ATP-cone domain-containing protein, the target, from a marine sediment metagenome: MSDKKKSKVSVLHKVVRKVFKAKTIDEARNFIRECLESSKINEEDKQTMLDEITQITTLEKIHQYISNAILAYEGDRVI
Starting binder, a 79-residue minibinder: SEEEEEEEEELSLEEIKEKIKELASYIPEGEEPRKTQMTLLLIYLQLRENPSEESRELIRQVRRLIRINNKIIDEQQAS

Modelled complex:
């Protein structure tokens, strides 16, 4: 329980590396999907993100998507 | 590999500051923007893990660079 903060950030680090190292758009989508399915994000936001990554067809766009999603995920309440 | 953990998770604040300045100087040139994006995201995640007054300022700078770099990626795709 006490390591929640560190665990969460470590998972995102691995997801970023896996998504940027993926050679196909299918691989990149799969890594993002796995992250979303294991996350505690509410089901509406999760489904919205799943729908959005299905519409993205290039690695460049999926890299931008994950970047924007991480920036929007201020959920560790820095503010 | 697991043994390279030190390179990624042990960047000092001074190293991060230097990296941000370096990236800021050549993001407009558009060299390897996807690699730059991954680096910025990893720095962002590290800073969010250890919030402080100093980290908050760096977080703002990194967020700005990520947004600018996204714009560069979009512009290169349009050509």
């Amino acid at each position: 329980m006490s390591d929640k903060k560190k665990s969460k950030v470590s998972v995102l680090h691995k997801v970023v590396r896996k998504v940027f190292k993926a050679k196909t758009i299918d691989e990149a989508r799969n890594f993002i999907r796995e992250c979303l399915e294991s996350s505690k994000i509410n089901e509406e936001d999760k489904q919205t993100m799943l729908d959005e990554i299905t519409q993205i067809t290039t690695l460049e766009k999926i890299h931008q998507y994950i970047s924007n999603a991480i920036l929007a995920y201020e959920g560790d309440r820095v503010i | 590999s697991e043994e390279e953990e030190e390179e990624e998770e042990e960047l000092s604040l001074e190293e991060i500051k230097e990296k941000i300045k370096e990236l800021a100087s050549y993001i407009p040139e558009g060299e390897e923007p996807r690699k730059t994006q991954m680096t910025l995201l990893l720095i962002y995640l590290q800073l969010r893990e250890n919030p402080s007054e100093e980290s908050r300022e760096l977080i703002r700078q990194v967020r700005r660079l990520i947004r600018i770099n996204n714009k560069i990626i979009d512009e290169q795709q349009a050509s």

The structures and every effect on binding described here were computed; none was measured in an experiment.

The starting binder met the target mainly through its helices 3 and 4. From helix 3, Leu41, Leu42 and Leu45 covered a greasy stretch of the target that included Leu12, Val16, Phe20 and Ile70, and Tyr44 lay over the target's Ile70 and Leu71. Around this patch the target offered charged and polar groups: Arg17, Glu60, His63, Gln64, Ser67 and Glu74. Binder residues such as Arg34, Gln37, Arg48 and Asp74 faced them. Each round below changed the working design, meaning the best version up to that point.

## Round 1: position 59

The p.Ile59Lys variant showed improved predicted binding to the target, and it became the working design. Ile59, on helix 4, had made no lasting contact with the target. Lys59 formed a salt bridge with the target's Glu74. In the same model, the binder's Tyr44 gained a hydrogen bond to Glu74, and the backbone of Arg48 gained one to the target's Arg77. The likely reason is charge: a positive side chain suited a site beside a glutamate, where isoleucine had nothing to offer.

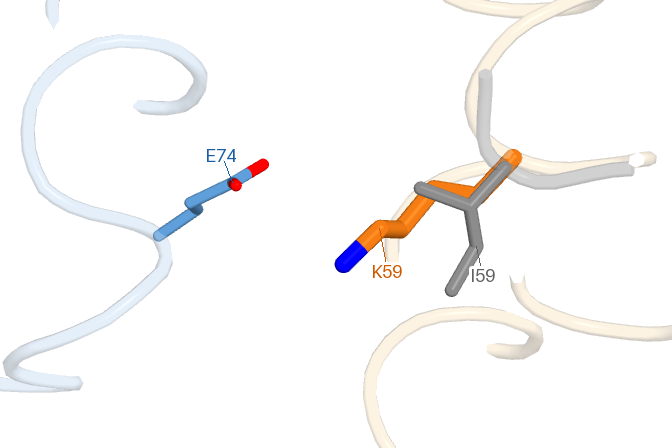
Close-up of p.Ile59Lys, with the old side chain in gray, the new one in orange and the target's Glu74 in blue. Throughout, dashed lines are the polar contacts of just the one model drawn; the discussion ignores those that don't recur across predictions.

## Round 2: positions 63 and 67

After p.Arg63Leu/p.Arg67Lys, the predicted affinity for the target was lower, so the working design stayed as it was. On helix 4, Arg63 had rested on the target's Leu71 and formed a salt bridge with its Glu74. Leu63 still covered Leu71 and reached Asp76, but it could not pair with Glu74. Arg67 had only grazed Leu71, while Lys67 lay against the target's Val78. Tyr44 also lost its hydrogen bond to Glu74. The missing charge at 63 probably hurt, though the two mutations were not separated.

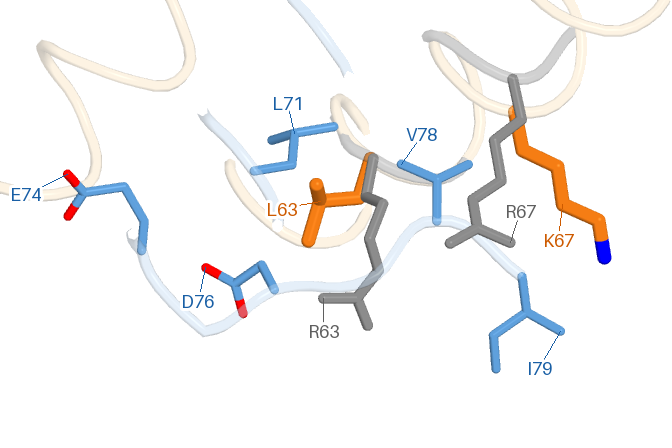
Close-up of p.Arg63Leu/p.Arg67Lys, with the target's Leu71, Glu74, Asp76, Val78 and Ile79.

## Round 3: positions 5, 38, 45 and 67

Applied to this binder, p.Glu5Trp/p.Met38Thr/p.Leu45Gln/p.Arg67Leu was predicted to be strongly detrimental to binding the target, and it was not carried forward. The model gave no reliable placement for the variant, so its new contacts cannot be read. Before the change, Met38 had covered the target's Phe20, and Leu45 had covered Leu12 and His13, both from helix 3. Glu5 had touched nothing lasting, and Arg67 very little. Putting polar side chains at 38 and 45 plausibly weakened the greasy contact, but no single mutation can be blamed.

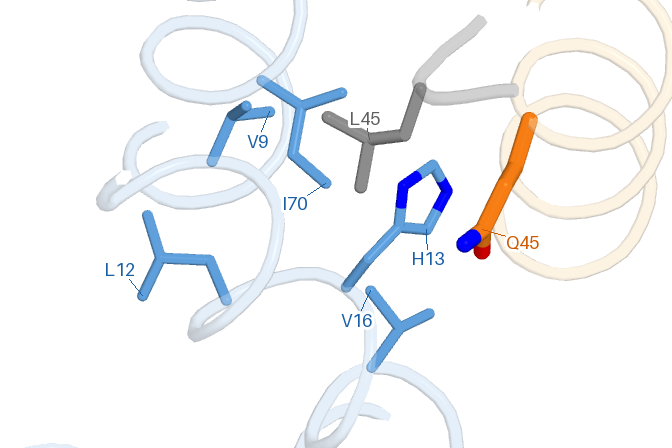
Close-up of p.Leu45Gln, with the target's Val9, Leu12, His13, Val16 and Ile70.

## Round 4: positions 6, 37, 48 and 59

Summary for p.Glu6Ala/p.Gln37Glu/p.Arg48Gln/p.Lys59Leu: a large predicted setback, and the working design was kept. Lys59 gave up its salt bridge with the target's Glu74, and Leu59 found no lasting contact. On helix 3, Arg48 had lain along Glu74 and Arg77, with a backbone hydrogen bond to Arg77; Gln48 only brushed Glu74 and Gly75. Glu37 kept its contact with Phe20 and added His63, but lost the hydrogen bond Gln37 had made to Ser67. Position 6 was clear of the target throughout. Losing positive charge near Glu74 is a reasonable explanation, shared among several changes.

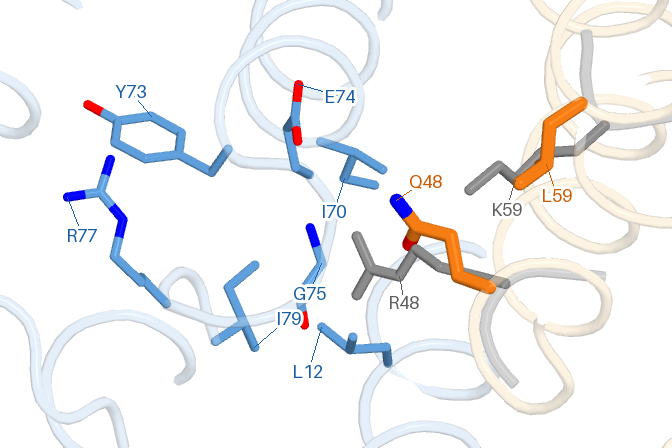
Close-up of p.Arg48Gln/p.Lys59Leu, with the target's Leu12, Ile70, Tyr73, Glu74, Gly75, Arg77 and Ile79.

## Round 5: positions 70 and 73

Predicted affinity for the target after p.Asn70His/p.Ile73Val: improved, and this version became the working design. Both positions are on helix 4. The backbone of residue 70 kept its hydrogen bond to the target's Gln64, and the His70 side chain now lay against Gln64 as well. Val73 held the contact with Glu60 that Ile73 had made. Elsewhere, the binder's Gln37 gained contact with His63, including a hydrogen bond to its backbone. The larger histidine may have helped by covering more of Gln64, but the pair was tested only together.

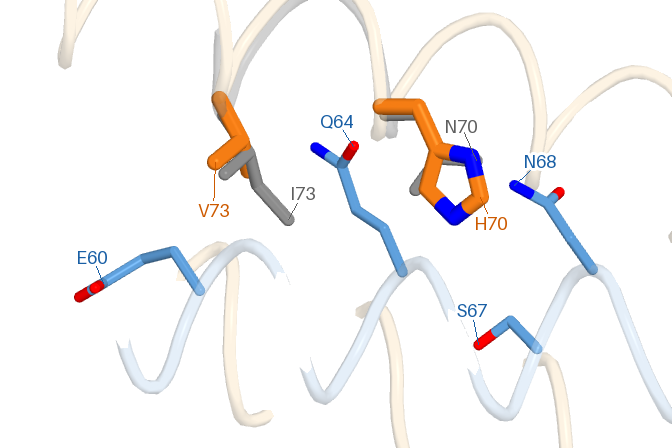
Close-up of p.Asn70His/p.Ile73Val, with the target's Glu60, Gln64, Ser67 and Asn68.

## Round 6: position 29

The p.Glu29Lys variant showed essentially unchanged predicted binding to the target, and the working design stayed in place. Residue 29, on helix 2, made no lasting contact either as glutamate or as lysine. Even a full reversal of charge mattered little here, presumably because the side chain was away from the target. The model did lose the backbone hydrogen bond from Leu42 to the target's His13, with no clear effect on the prediction.

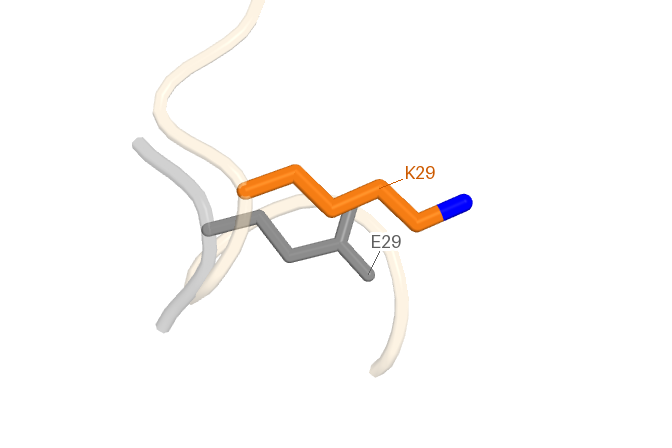
Close-up of p.Glu29Lys, where no target residue is close enough to be drawn.

## Round 7: positions 1, 2, 4 and 42

After p.Ser1Thr/p.Glu2Arg/p.Glu4Ser/p.Leu42Ala, the predicted affinity for the target was lower, and the variant was dropped. Positions 1, 2 and 4, near the start of the chain, were clear of the target before and after. Leu42, in helix 3, had covered the target's His13, Val16 and Arg17, with a backbone hydrogen bond to His13. Ala42 kept only some contact with His13. The small alanine side chain probably left part of the patch uncovered, although the other three mutations were not tested apart from it.

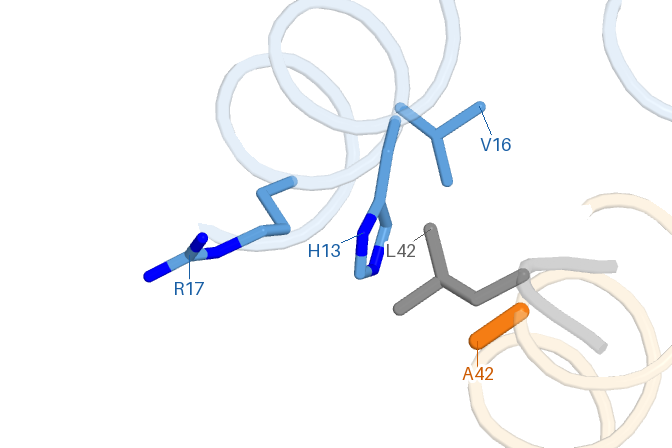
Close-up of p.Leu42Ala, with the target's His13, Val16 and Arg17.

## Round 8: positions 59 and 70

Applied to this binder, p.Lys59Ile/p.His70Asn was predicted to be detrimental to binding the target, so the working design was unchanged. This returned both positions to their starting residues. Ile59 lost the salt bridge with the target's Glu74. Asn70 kept its contacts with Gln64 and even added hydrogen bonds to Ser67 and Asn68. Meanwhile, Gln37 and Tyr44 lost hydrogen bonds to the target. The lost charge pair at 59 fits the result and agrees with round 1, where that position was changed alone; the part played by 70 is unclear.

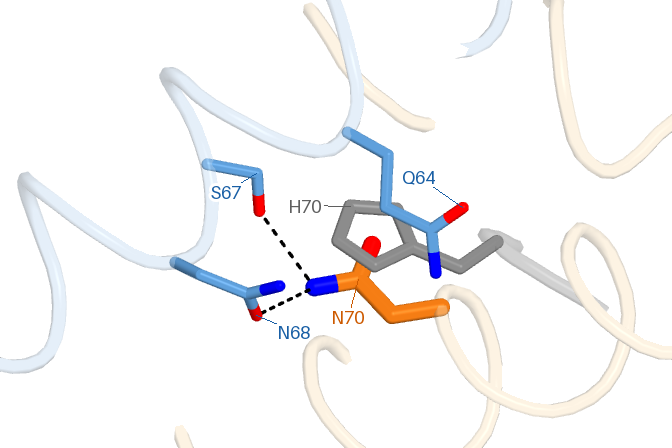
Close-up of p.His70Asn, with the target's Gln64, Ser67 and Asn68.

## Round 9: position 46

Summary for p.Gln46Leu: a large predicted setback, and the mutation was not kept. Gln46, on helix 3, had made only slight contact with the target's His13. With Leu46, the model could not place the binder dependably on the target. The contacts do not explain why so small a change at the edge of the interface had so large a predicted effect.

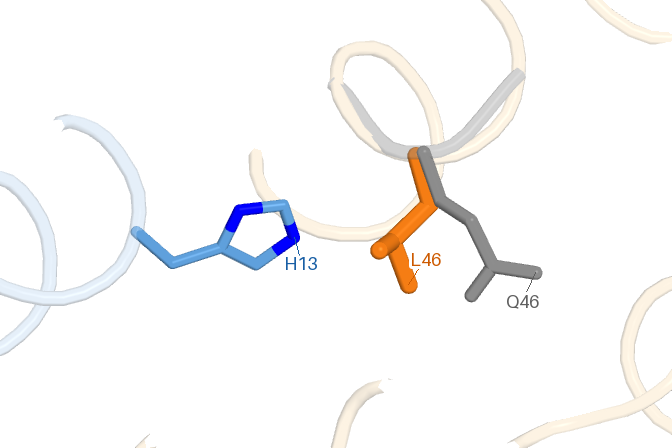
Close-up of p.Gln46Leu, with the variant laid onto the earlier design's pose, and the target's His13.

## Round 10: position 5

Predicted affinity for the target after p.Glu5Gln: about the same, and the working design stood. Residue 5, on helix 1, had no lasting contact with the target in either form. Removing its negative charge therefore changed little at the interface, as might be expected for a side chain with no partner there.

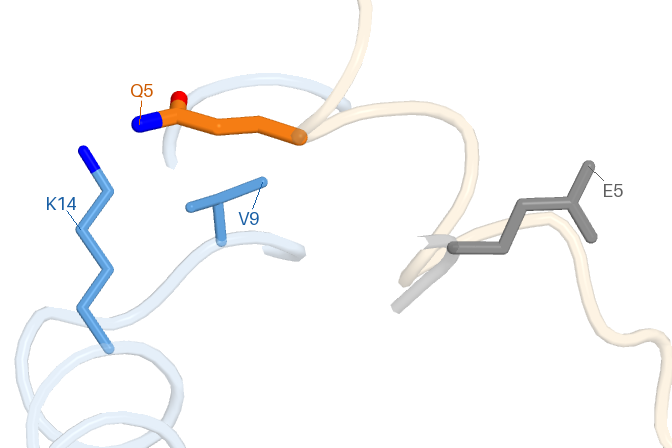
Close-up of p.Glu5Gln, with the old binder laid onto the new pose, and the target's Val9 and Lys14.

## Round 11: positions 41 and 45

The p.Leu41Glu/p.Leu45Val variant showed much reduced predicted binding to the target, and it was set aside. Leu41 had lain against the target's Val16, Ser67 and Ile70. Glu41 still touched all three, reached Phe20 and made a hydrogen bond to Ser67. Val45 kept the contacts with Leu12 and His13 and added Ile70. A count of neighbors would thus have missed the problem. The likelier cause is a charged group buried among greasy side chains, though the smaller valine may have contributed.

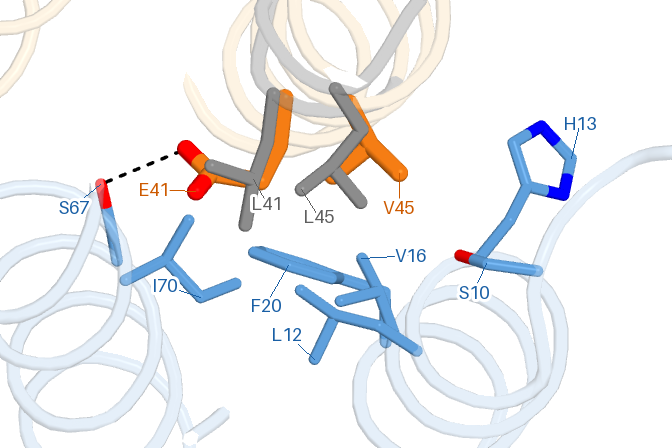
Close-up of p.Leu41Glu/p.Leu45Val, with the target's Ser10, Leu12, His13, Val16, Phe20, Ser67 and Ile70.

## Round 12: positions 2, 6, 8 and 34

After p.Glu2Arg/p.Glu6Pro/p.Glu8Lys/p.Arg34Glu, the predicted affinity for the target was lower, and the working design remained. Arg34, on helix 3, had formed a salt bridge with the target's Glu60 and touched His63. Glu34 sat in the same place but set one negative charge beside another. Lys8 came only lightly near the target's Arg17, and positions 2 and 6 stayed out of contact. Repulsion at Glu60 is a sensible reading, but four mutations came together.

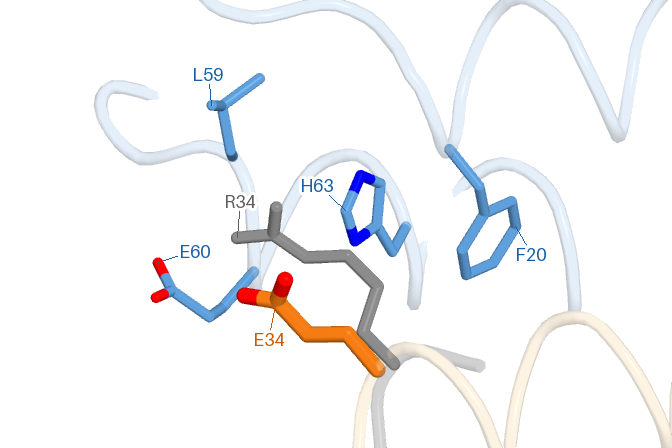
Close-up of p.Arg34Glu, with the target's Phe20, Leu59, Glu60 and His63.

## Round 13: positions 5, 6, 21 and 44

Applied to this binder, p.Glu5Gln/p.Glu6Ala/p.Lys21Arg/p.Tyr44Phe was predicted to be beneficial for binding the target, and it became the working design. Only position 44, on helix 3, touched the target. Phe44 kept Tyr44's contacts with Ile70, Leu71 and Glu74 but lost the hydrogen bond to Glu74. Arg34 also lost its salt bridge with Glu60. The contact changes do not account for the gain. A purely greasy ring may simply suit Ile70 and Leu71 better, but the mutations were not separated; p.Glu5Gln alone had been neutral in round 10.

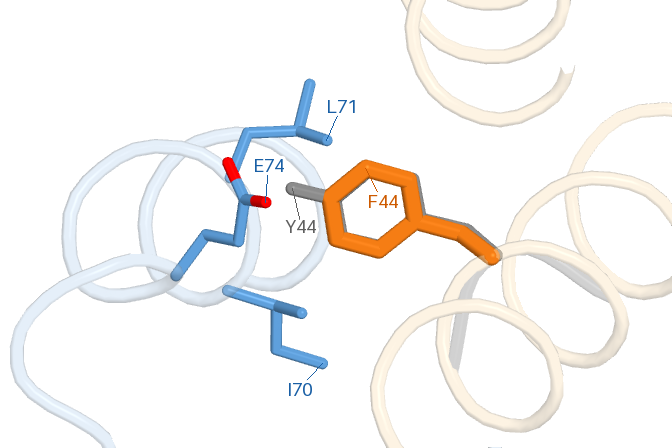
Close-up of p.Tyr44Phe, with the target's Ile70, Leu71 and Glu74.

## Round 14: positions 9, 41, 49 and 77

Summary for p.Glu9Thr/p.Leu41Gln/p.Glu49Trp/p.Gln77Ile: a large predicted setback, and nothing was carried forward. The model lost any trustworthy placement, so only the old contacts can be discussed. Leu41 had covered the target's Val16, Ser67 and Ile70. Glu49 had touched Lys6 and Val9 and formed a salt bridge with Arg77, and Gln77 had lain against Glu60. Trading a greasy side chain for a polar one at 41, and a charged one for a neutral one at 49, could both have hurt; the round cannot say which did.

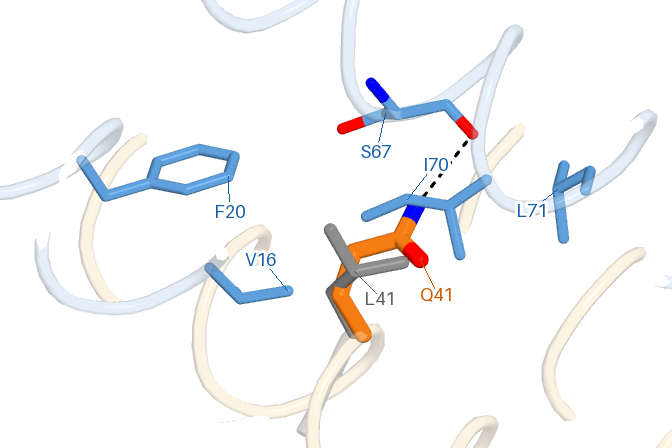
Close-up of p.Leu41Gln, with the target's Val16, Phe20, Ser67, Ile70 and Leu71.

## Round 15: positions 2, 6, 44 and 66

Predicted affinity for the target after p.Glu2Asp/p.Ala6Gln/p.Phe44Glu/p.Ile66Thr: much reduced, and the working design was retained. Glu44 lost contact with the target's Ile70, kept some with Leu71, and placed its negative charge near Glu74. On helix 4, Thr66 still touched Leu71, as Ile66 had. Positions 2 and 6 made no lasting contact. A charge that was wrong both for the greasy patch and for Glu74 is the likeliest cause, with a possible share from the more polar Thr66.

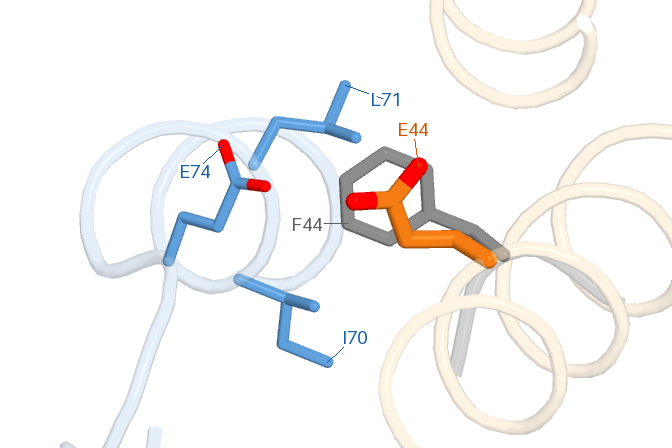
Close-up of p.Phe44Glu, with the target's Ile70, Leu71 and Glu74.

## Round 16: positions 10, 34, 44 and 70

The p.Glu10Val/p.Arg34Lys/p.Phe44Tyr/p.His70Gln variant showed reduced predicted binding to the target, so the working design was not replaced. Tyr44 regained the hydrogen bond to the target's Glu74, and Lys34 formed a salt bridge with Glu60. Against these, the backbone hydrogen bond from residue 70 to Gln64 disappeared, as did the salt bridge between the binder's Asp74 and the target's Lys61. Val10 had no lasting contact. The added polar contacts evidently did not make up for the rest, but the contacts alone do not show which mutation cost most.

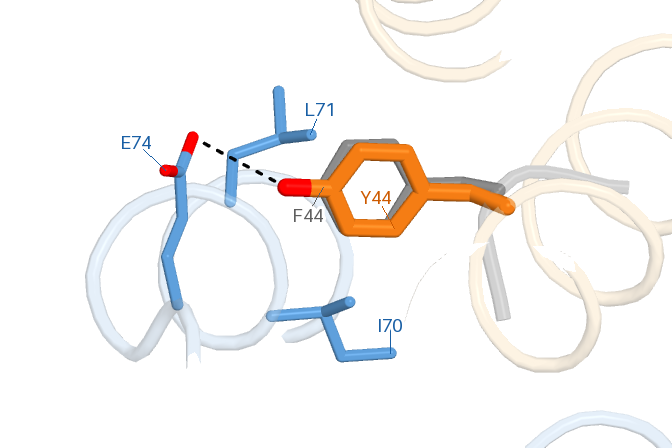
Close-up of p.Phe44Tyr, with the target's Ile70, Leu71 and Glu74.

## The final design

The version from round 13 remained the best overall. It was predicted to bind far better than the starting binder, with a confidently modelled interface.

Final binder: SEEEQAEEEELSLEEIKEKIRELASYIPEGEEPRKTQMTLLLIFLQLRENPSEESRELKRQVRRLIRINHKIVDEQQAS

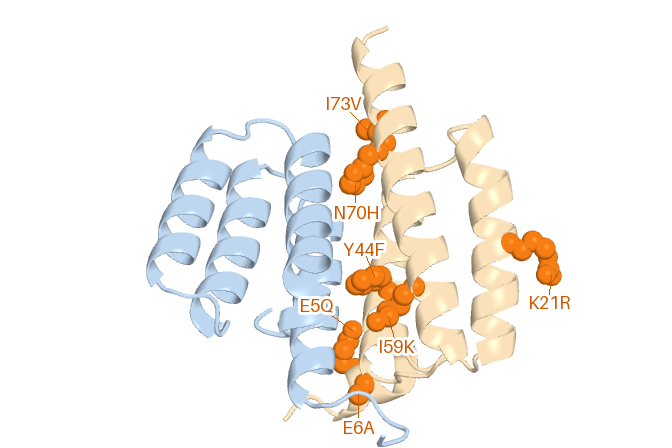
The whole final complex, with the target in pale blue, the binder in pale orange, and the side chains that differ from the start shown as orange spheres.

## What this target wants from a binder

The predictions favored a greasy ridge on helix 3 flanked by well-matched charges. Leucine suited positions 41, 42 and 45, facing the target's Leu12, Val16 and Ile70. Polar replacements at 41 and 45 appeared only in rounds with large predicted losses, and trimming 42 to alanine came with a smaller one, though always alongside other mutations. At 44, an aromatic side chain fitted over Ile70 and Leu71. Phenylalanine was in the better version each time it was compared with tyrosine, but never in isolation.

Around the target's Glu74, positive side chains were favored. Lys59 has the firmest support, since it helped when introduced alone, and both rounds that removed it fared worse. Arg48 and Arg63 fit the same pattern, less certainly. Near Glu60, arginine at 34 looked safer than glutamate. At 70, histidine was in the better version in all three comparisons, but its own share is unknown.

What to avoid, on these predictions, is negative charge facing Glu60 or Glu74, and polar or charged groups set into the greasy patch, even when they gain a hydrogen bond. Gln46 is best left alone, though the reason is unclear. Positions away from the target, such as 5 and 29, tolerated single mutations with little predicted effect, so they offer freedom rather than affinity.